# A minibinder against the CS domain of daf-41

The starting design is a 67-residue minibinder that lies along a strand of its target, the CS domain of the co-chaperone daf-41 from Caenorhabditis elegans. All structures and binding outcomes here are computed, not measured.

Target sequence: AKQPTVLWAQRESLVYLTIEVDEAKIEELKGEGNKLHFQGSSKTDKYEATLEFFDEIDPASVKHTGSSTRVVEITVQKKTPAWWPRLL

Starting design: GSHYTRPPIAADILEEGSRATVNLFDAKTRMWREITGIVRIDEDGNPRVIVIDDDGDKLIVHHNRVQ

Predicted structure:
């Protein structure tokens, strides 16, 4: 499986993730502690990523909010609101 | 309120203190709009764009790619 490129943005309480997988079929999207596990596939490739975030998240908050032909958009709530200096 | 989508790439010069645009979707109008923020470069050379959205809330768009 390939590792996808991930872009991110944040608010004090929320992380936005943009995972670059063309026309993605999401097969797994699960949070735990400070981690998010993603599995998905394009027409030609399988992708997998385990993101170990800077701080803890609320695993129940992980949400697939949208997609385009090129990306999957995801949000996740931070367990403790704070500005993160880096994603991982 | 508005919500973030991916940042503009390649067209902007991301230098400390310059201006850059991001795209926001305004759910009330159902339209995309561009909004301008200020570029800051961290100690590792990674750019970020600091934006104040329509509600007055801060959003930070990070332009470094993460593996």
């Amino acid at each position: 499986a390939k590792q996808p490129t991930v872009l991110w943005a944040q608010r004090e309480s929320l992380v936005y993730l943009t995972i670059e997988v063309d026309e993605a079929k999401i097969e797994e999207l699960k949070g735990e502690g400070n981690k998010l596990h993603f599995q998905g596939s394009s027409k030609t490739d399988k992708y997998e990523a385990t993101l170990e975030f800077f701080d803890e998240i609320d695993p129940a908050s992980v949400k697939h909010t949208g997609s385009s032909t090129r990306v999957v958009e995801i949000t996740v709530q931070k367990k403790t609101p704070a500005w993160w200096p880096r994603l991982l | 309120g508005s919500h973030y989508t991916r940042p503009p790439i390649a067209a902007d010069i991301l230098e400390e203190g310059s201006r850059a645009t991001v795209n926001l979707f305004d759910a009330k109008t159902r339209m995309w709009r561009e909004i301008t923020g200020i570029v800051r470069i961290d100690e590792d050379g990674n750019p970020r764009v600091i934006v104040i959205d329509d509600d007055g809330d801060k959003l930070i768009v990070h332009h470094n790619r993460v593996q």

The binder's fifth strand and the following loop pair with the target backbone: binder I60, H62 and V66 hydrogen-bond to target Q10, W8 and V6, respectively. Around this pairing, binder K58 and I60 rest on target W83, and binder Y4 and L59 meet target Y16. Salt bridges join binder D53 to target R11 and binder R65 to target E20. Each trial applies swaps to the best design so far, called the baseline.

Trial 1. The swaps are I9W/H62R. Binder I9 only grazes target L7, while binder H62, besides its backbone pairing, lies against target W8 and hydrogen-bonds to target Q10. Relative to the baseline, the pair is predicted to be highly detrimental to binding and is dropped. No reliable pose emerges. A long, charged arginine may be a poor substitute for a compact ring, but the bulky new tryptophan could also be responsible.

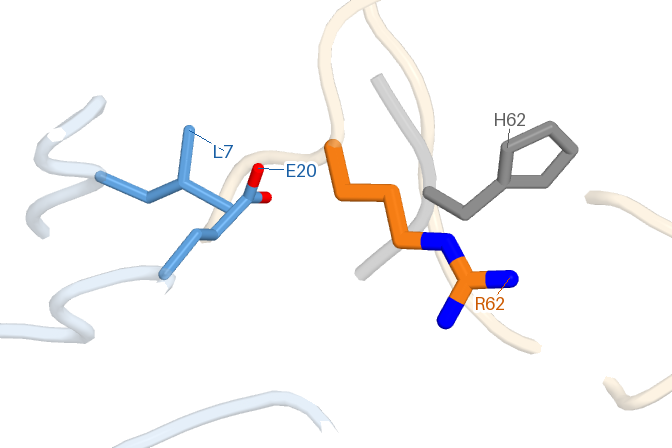
H62R near target L7 and E20, with the old binder laid onto the new pose, the old side chain gray, the new one orange and target residues blue. Dashes in these pictures mark polar contacts in a single prediction; the text goes by what most predictions agree on, which may be fewer bonds.

Trial 2. R6K/H62F changes binder R6, marginally in contact with target S68 and E73, and the histidine beside target W8 and Q10. Carrying these swaps, the binder is expected to attach far less firmly, so the baseline stands. The variant cannot be placed with confidence. Phenylalanine keeps a ring but lacks histidine's hydrogen-bonding nitrogens, a possible cost that cannot be separated from that of R6K.

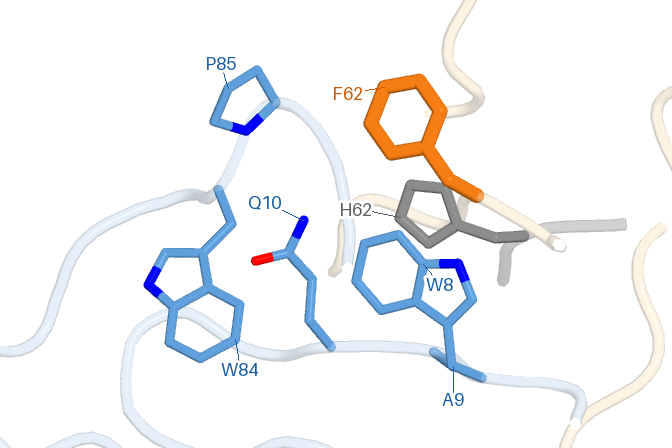
H62F with target W8, A9, Q10, W84 and P85.

Trial 3. D57E/K58P alters the fifth strand, where binder D57 brushes target R11 and binder K58 rests on target W83. In predicted binding, the variant roughly matches the baseline and is not kept. The longer E57 forms a salt bridge with target R11, while P58 hydrogen-bonds to that residue through its backbone and stays on target W83. Binder S2 and Y4 also gain contacts with target Y16 and T18, respectively. These additions bring no evident net benefit.

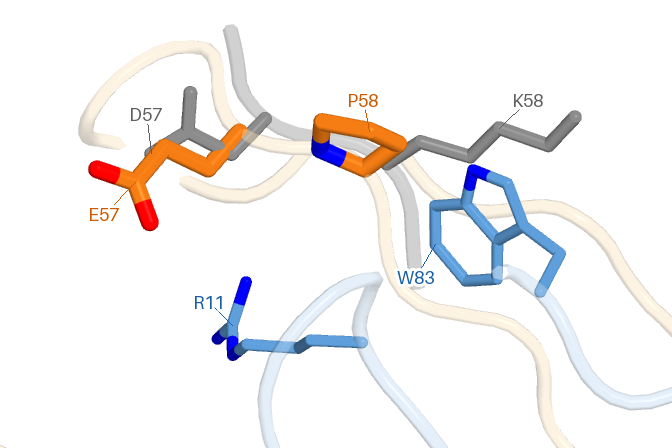
D57E/K58P with target R11 and W83.

Trial 4. L59W/H62Y enlarges binder L59, which sits against target R11 and Y16, and binder H62, beside target W8 and Q10. The computed affinity declines steeply, and both swaps are discarded. There is no dependable pose to inspect, though larger rings plausibly crowd the paired strands.

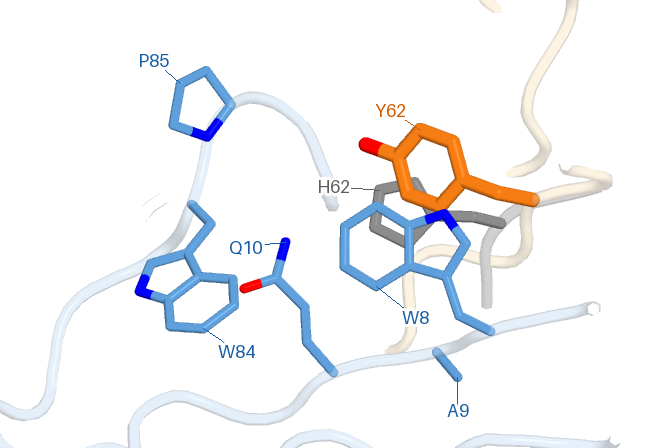
H62Y with target W8, A9, Q10, W84 and P85.

Trial 5. D57E/K58P/H62Y changes the binder residues next to target R11, W83 and W8, respectively. The set is predicted to be detrimental to binding and is not adopted. Y62 keeps histidine's contacts and adds target A9, but the binder shifts and E57 makes no salt bridge to target R11. Since D57E/K58P alone is about neutral, the loss points to H62Y, perhaps because the larger ring forces this version of the binder to reposition.

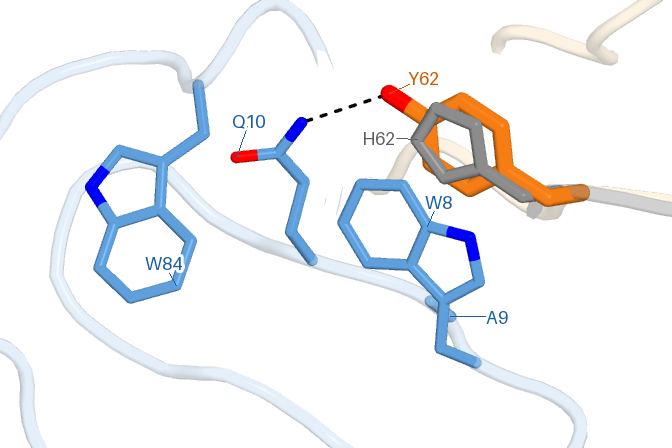
H62Y with target W8, A9, Q10 and W84.

Trial 6. I35L/D57E involves binder I35, a third-strand residue with no lasting target contact, and binder D57, at the fringe of target R11. With this pair, the binder is predicted to attach more firmly, and the variant becomes the baseline. The pose shifts: E57 forms a salt bridge with target R11, binder R6 forms one with target E73, and the backbone of binder Y4 bonds to target Y16. L35 stays off the interface. The same E57 bridge brings no gain in trial 3, so L35 may contribute by adjusting the binder's internal packing.

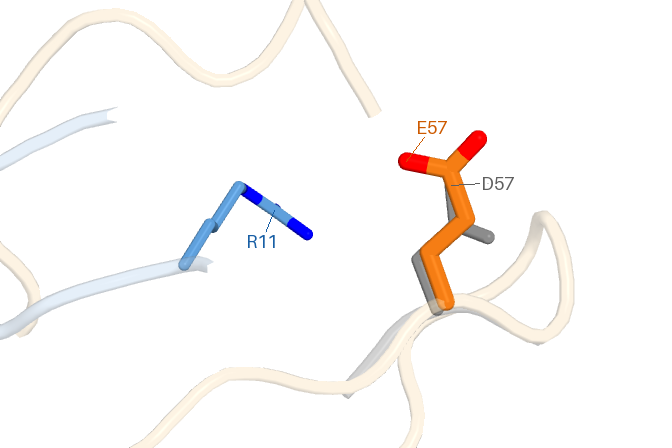
D57E with target R11.

Trial 7. R65Y/Q67R changes the binder's tail. Binder R65 lies across target T5 and L7 and pairs with target E20, while binder Q67 skims target Q3, P4, T5 and L88. The variant falls far short of the baseline in predicted binding and is rejected. Y65 retains only target T5, and R67 makes just glancing contact. The binder moves, gaining contacts at target S68 and T69 but losing the bridge from its R6 to target E73. Tyrosine lacks arginine's charge and flexible reach, which may unsettle the tail, although neither swap is tested alone.

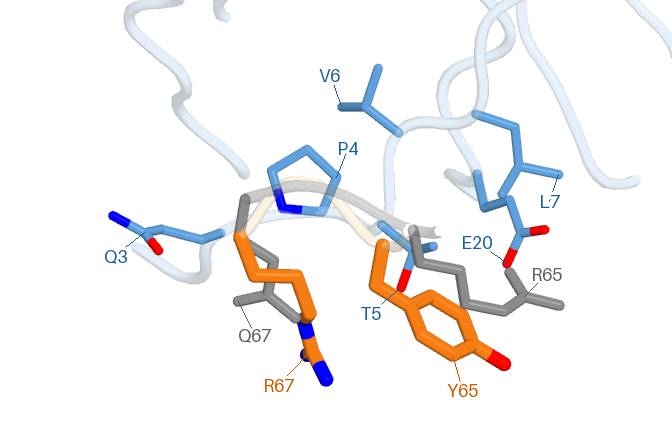
R65Y/Q67R with target Q3, P4, T5, V6, L7 and E20.

Trial 8. P7A/E57D/H62Y replaces binder P7, which contacts target Y16 and E73, binder E57, bridged to target R11, and the histidine on target W8. The modelled affinity holds about steady, and the baseline is unchanged. A7 keeps only target E73, D57 loses the bridge, and Y62 preserves the strand pairing while covering target W8, A9 and Q10. Tyrosine can thus be accommodated in this setting, which suggests that its cost depends on the rest of the binder.

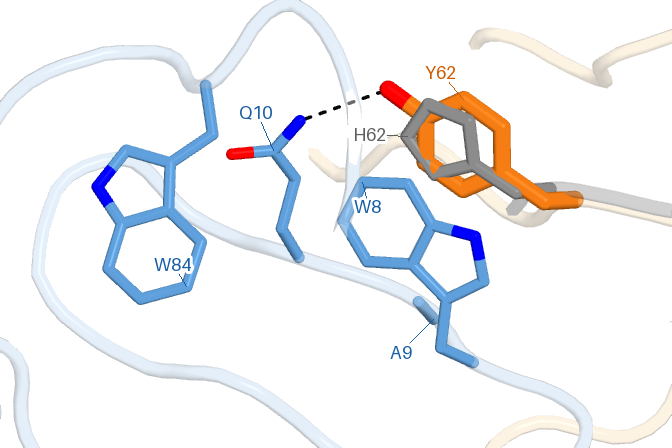
H62Y beside target W8, A9, Q10 and W84.

Trial 9. L59Y/I60L/Q67S changes binder L59, against target R11 and Y16, binder I60, paired with target Q10 and resting on target W83, and the loosely engaged binder Q67. The combination is expected to be severely detrimental to binding and is dropped. No trustworthy pose results. Tyrosine may be too large at position 59, and leucine favors strands less than the beta-branched isoleucine does, but the cause is unresolved.

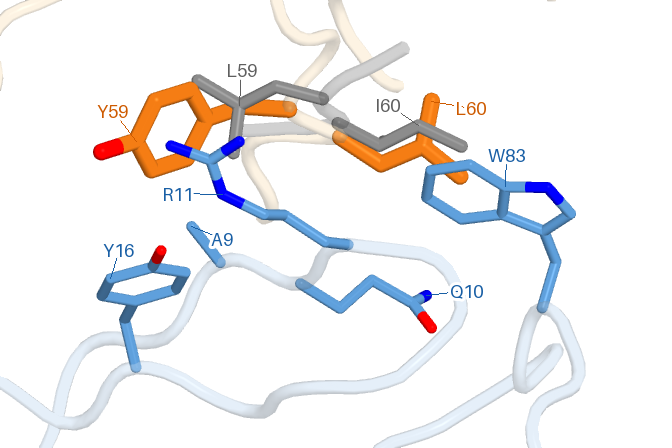
L59Y/I60L with target A9, Q10, R11, Y16 and W83.

Trial 10. S2P/A10V/K58P alters two binder loop residues without stable target contacts, along with the lysine on target W83. The binder is predicted to hold the target more firmly, and all three swaps enter the baseline. P58 stays on target W83 and adds a backbone hydrogen bond to target R11, while binder L59 loses target Y16. P2 and V10 remain unengaged. They may help by shaping their loops, but the contacts do not single out a cause.

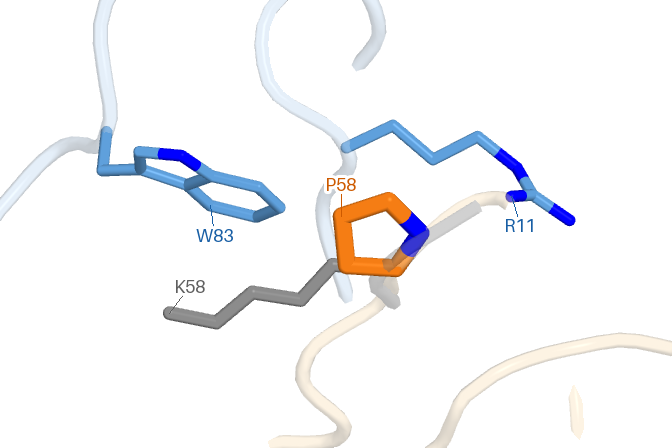
K58P with target R11 and W83.

Trial 11. P7A/P8E/P58K removes three binder prolines: P7 on target Y16 and E73, P8 on target A9 and Y16, and P58 at target R11 and W83. The variant slightly outperforms the baseline in predicted binding and replaces it. A7 merely grazes target A9, and E8 has no steady partner. K58 keeps the backbone bond to target R11, so that bond does not require proline. Binder T5 now hydrogen-bonds to target E73 and binder L59 regains target Y16, while the losses include the bridge from binder R65 to target E20. The first strand may settle more easily without its prolines.

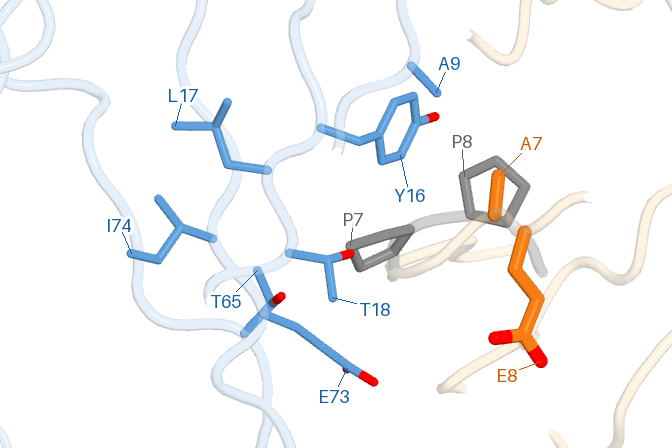
P7A/P8E with target A9, Y16, L17, T18, T65, E73 and I74.

Trial 12. L59W/V61W/V66S changes binder L59, on target R11 and Y16, binder V61, on target A9, and binder V66, nestled among target V6, L87 and L88. Predicted affinity drops sharply, and the baseline stays. The complex has no well-defined pose. Tryptophans could obstruct strand pairing, and polar serine is a poor match for a hydrophobic patch. Every variant with an aromatic residue at position 59 fares badly, though always alongside other swaps.

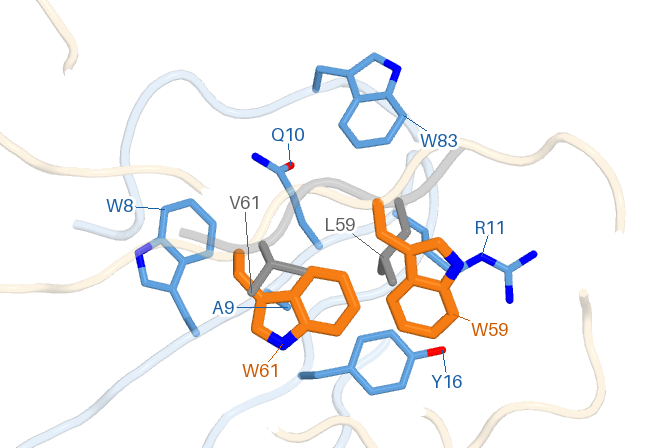
L59W/V61W with target W8, A9, Q10, R11, Y16 and W83.

Trial 13. T5A/F25L trims binder T5, which touches target T65 and hydrogen-bonds to target E73, and binder F25, a second-strand residue off the interface. The pair is predicted to be beneficial for binding and is carried forward. A5 lies against target E73, which L25 just reaches. Binder R30 now forms a salt bridge with target E73 and a hydrogen bond to the backbone of target S67. The smaller side chains plausibly make room for this arginine.

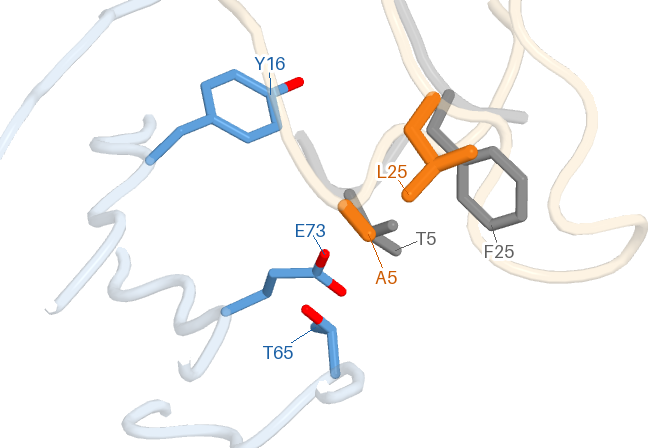
T5A/F25L with target Y16, T65 and E73.

Trial 14. S18R/T21I changes two residues of the binder's second strand, neither in sustained contact with the target. The variant is expected to attach about as firmly as the baseline and is not kept. Both new side chains also stay clear of the target, which probably explains the tie. The bridge from binder E57 to target R11 disappears without apparent cost.

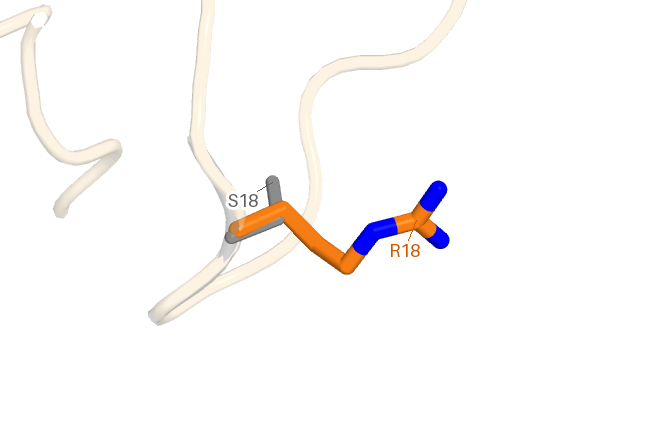
S18R, with no target residue close enough to be drawn.

Trial 15. K58P/H63Q replaces binder K58, at target R11 and W83, and binder H63, a loop residue with no regular partner. In predicted binding the variant is about level with the baseline, which is retained. P58 reproduces lysine's contacts, and Q63 adds none. Binder P2 gains contact with target R11 as binder E57 loses its bridge. Lysine and proline appear to serve similarly at position 58.

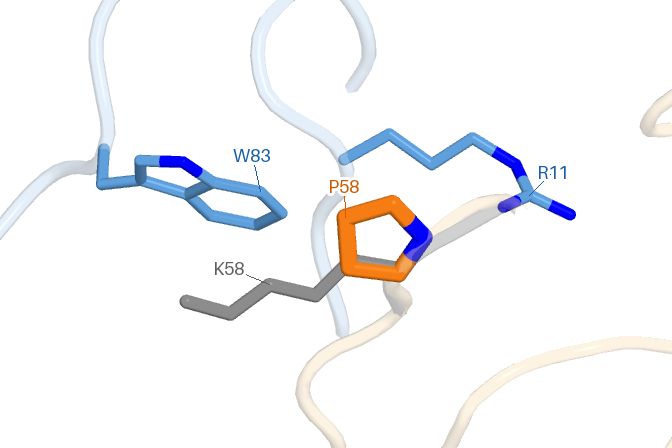
K58P beside target R11 and W83.

The best design overall comes from trial 13 and differs from the start by S2P/T5A/P7A/P8E/A10V/F25L/I35L/D57E. It is predicted to bind far better than the starting design, and its interface is modelled with confidence.

Final design: GPHYARAEIVADILEEGSRATVNLLDAKTRMWRELTGIVRIDEDGNPRVIVIDDDGEKLIVHHNRVQ

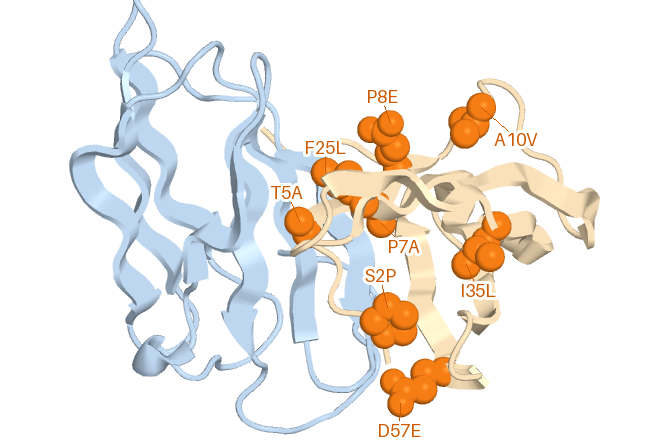
The whole final complex, with the target pale blue, the binder pale orange and the side chains that differ from the start as orange spheres.

The predictions favor a binder that pairs its backbone with target V6, W8 and Q10 and lines that pairing with moderately sized side chains. Binder L59, I60, V61 and V66 supply aliphatic packing against target Y16, W83, A9 and the V6/L87/L88 patch, respectively. Histidine is the preferred residue at binder position 62, offering a small polar ring beside target W8 and Q10, while position 58 accepts lysine or proline.

Around this core, the favored design meets target E73 with binder R6 and R30, apparently helped by smaller residues at positions 5 and 25. It meets target R11 with acidic binder D53 and E57, although the E57 bridge seems dispensable, and keeps the long binder R65 across target T5 and L7. The predictions disfavor combinations that put large aromatics at binder positions 59, 61 or 65, serine at 66, or arginine or phenylalanine at 62, where tyrosine is at best tolerated. Because these swaps come in groups, their individual costs remain uncertain.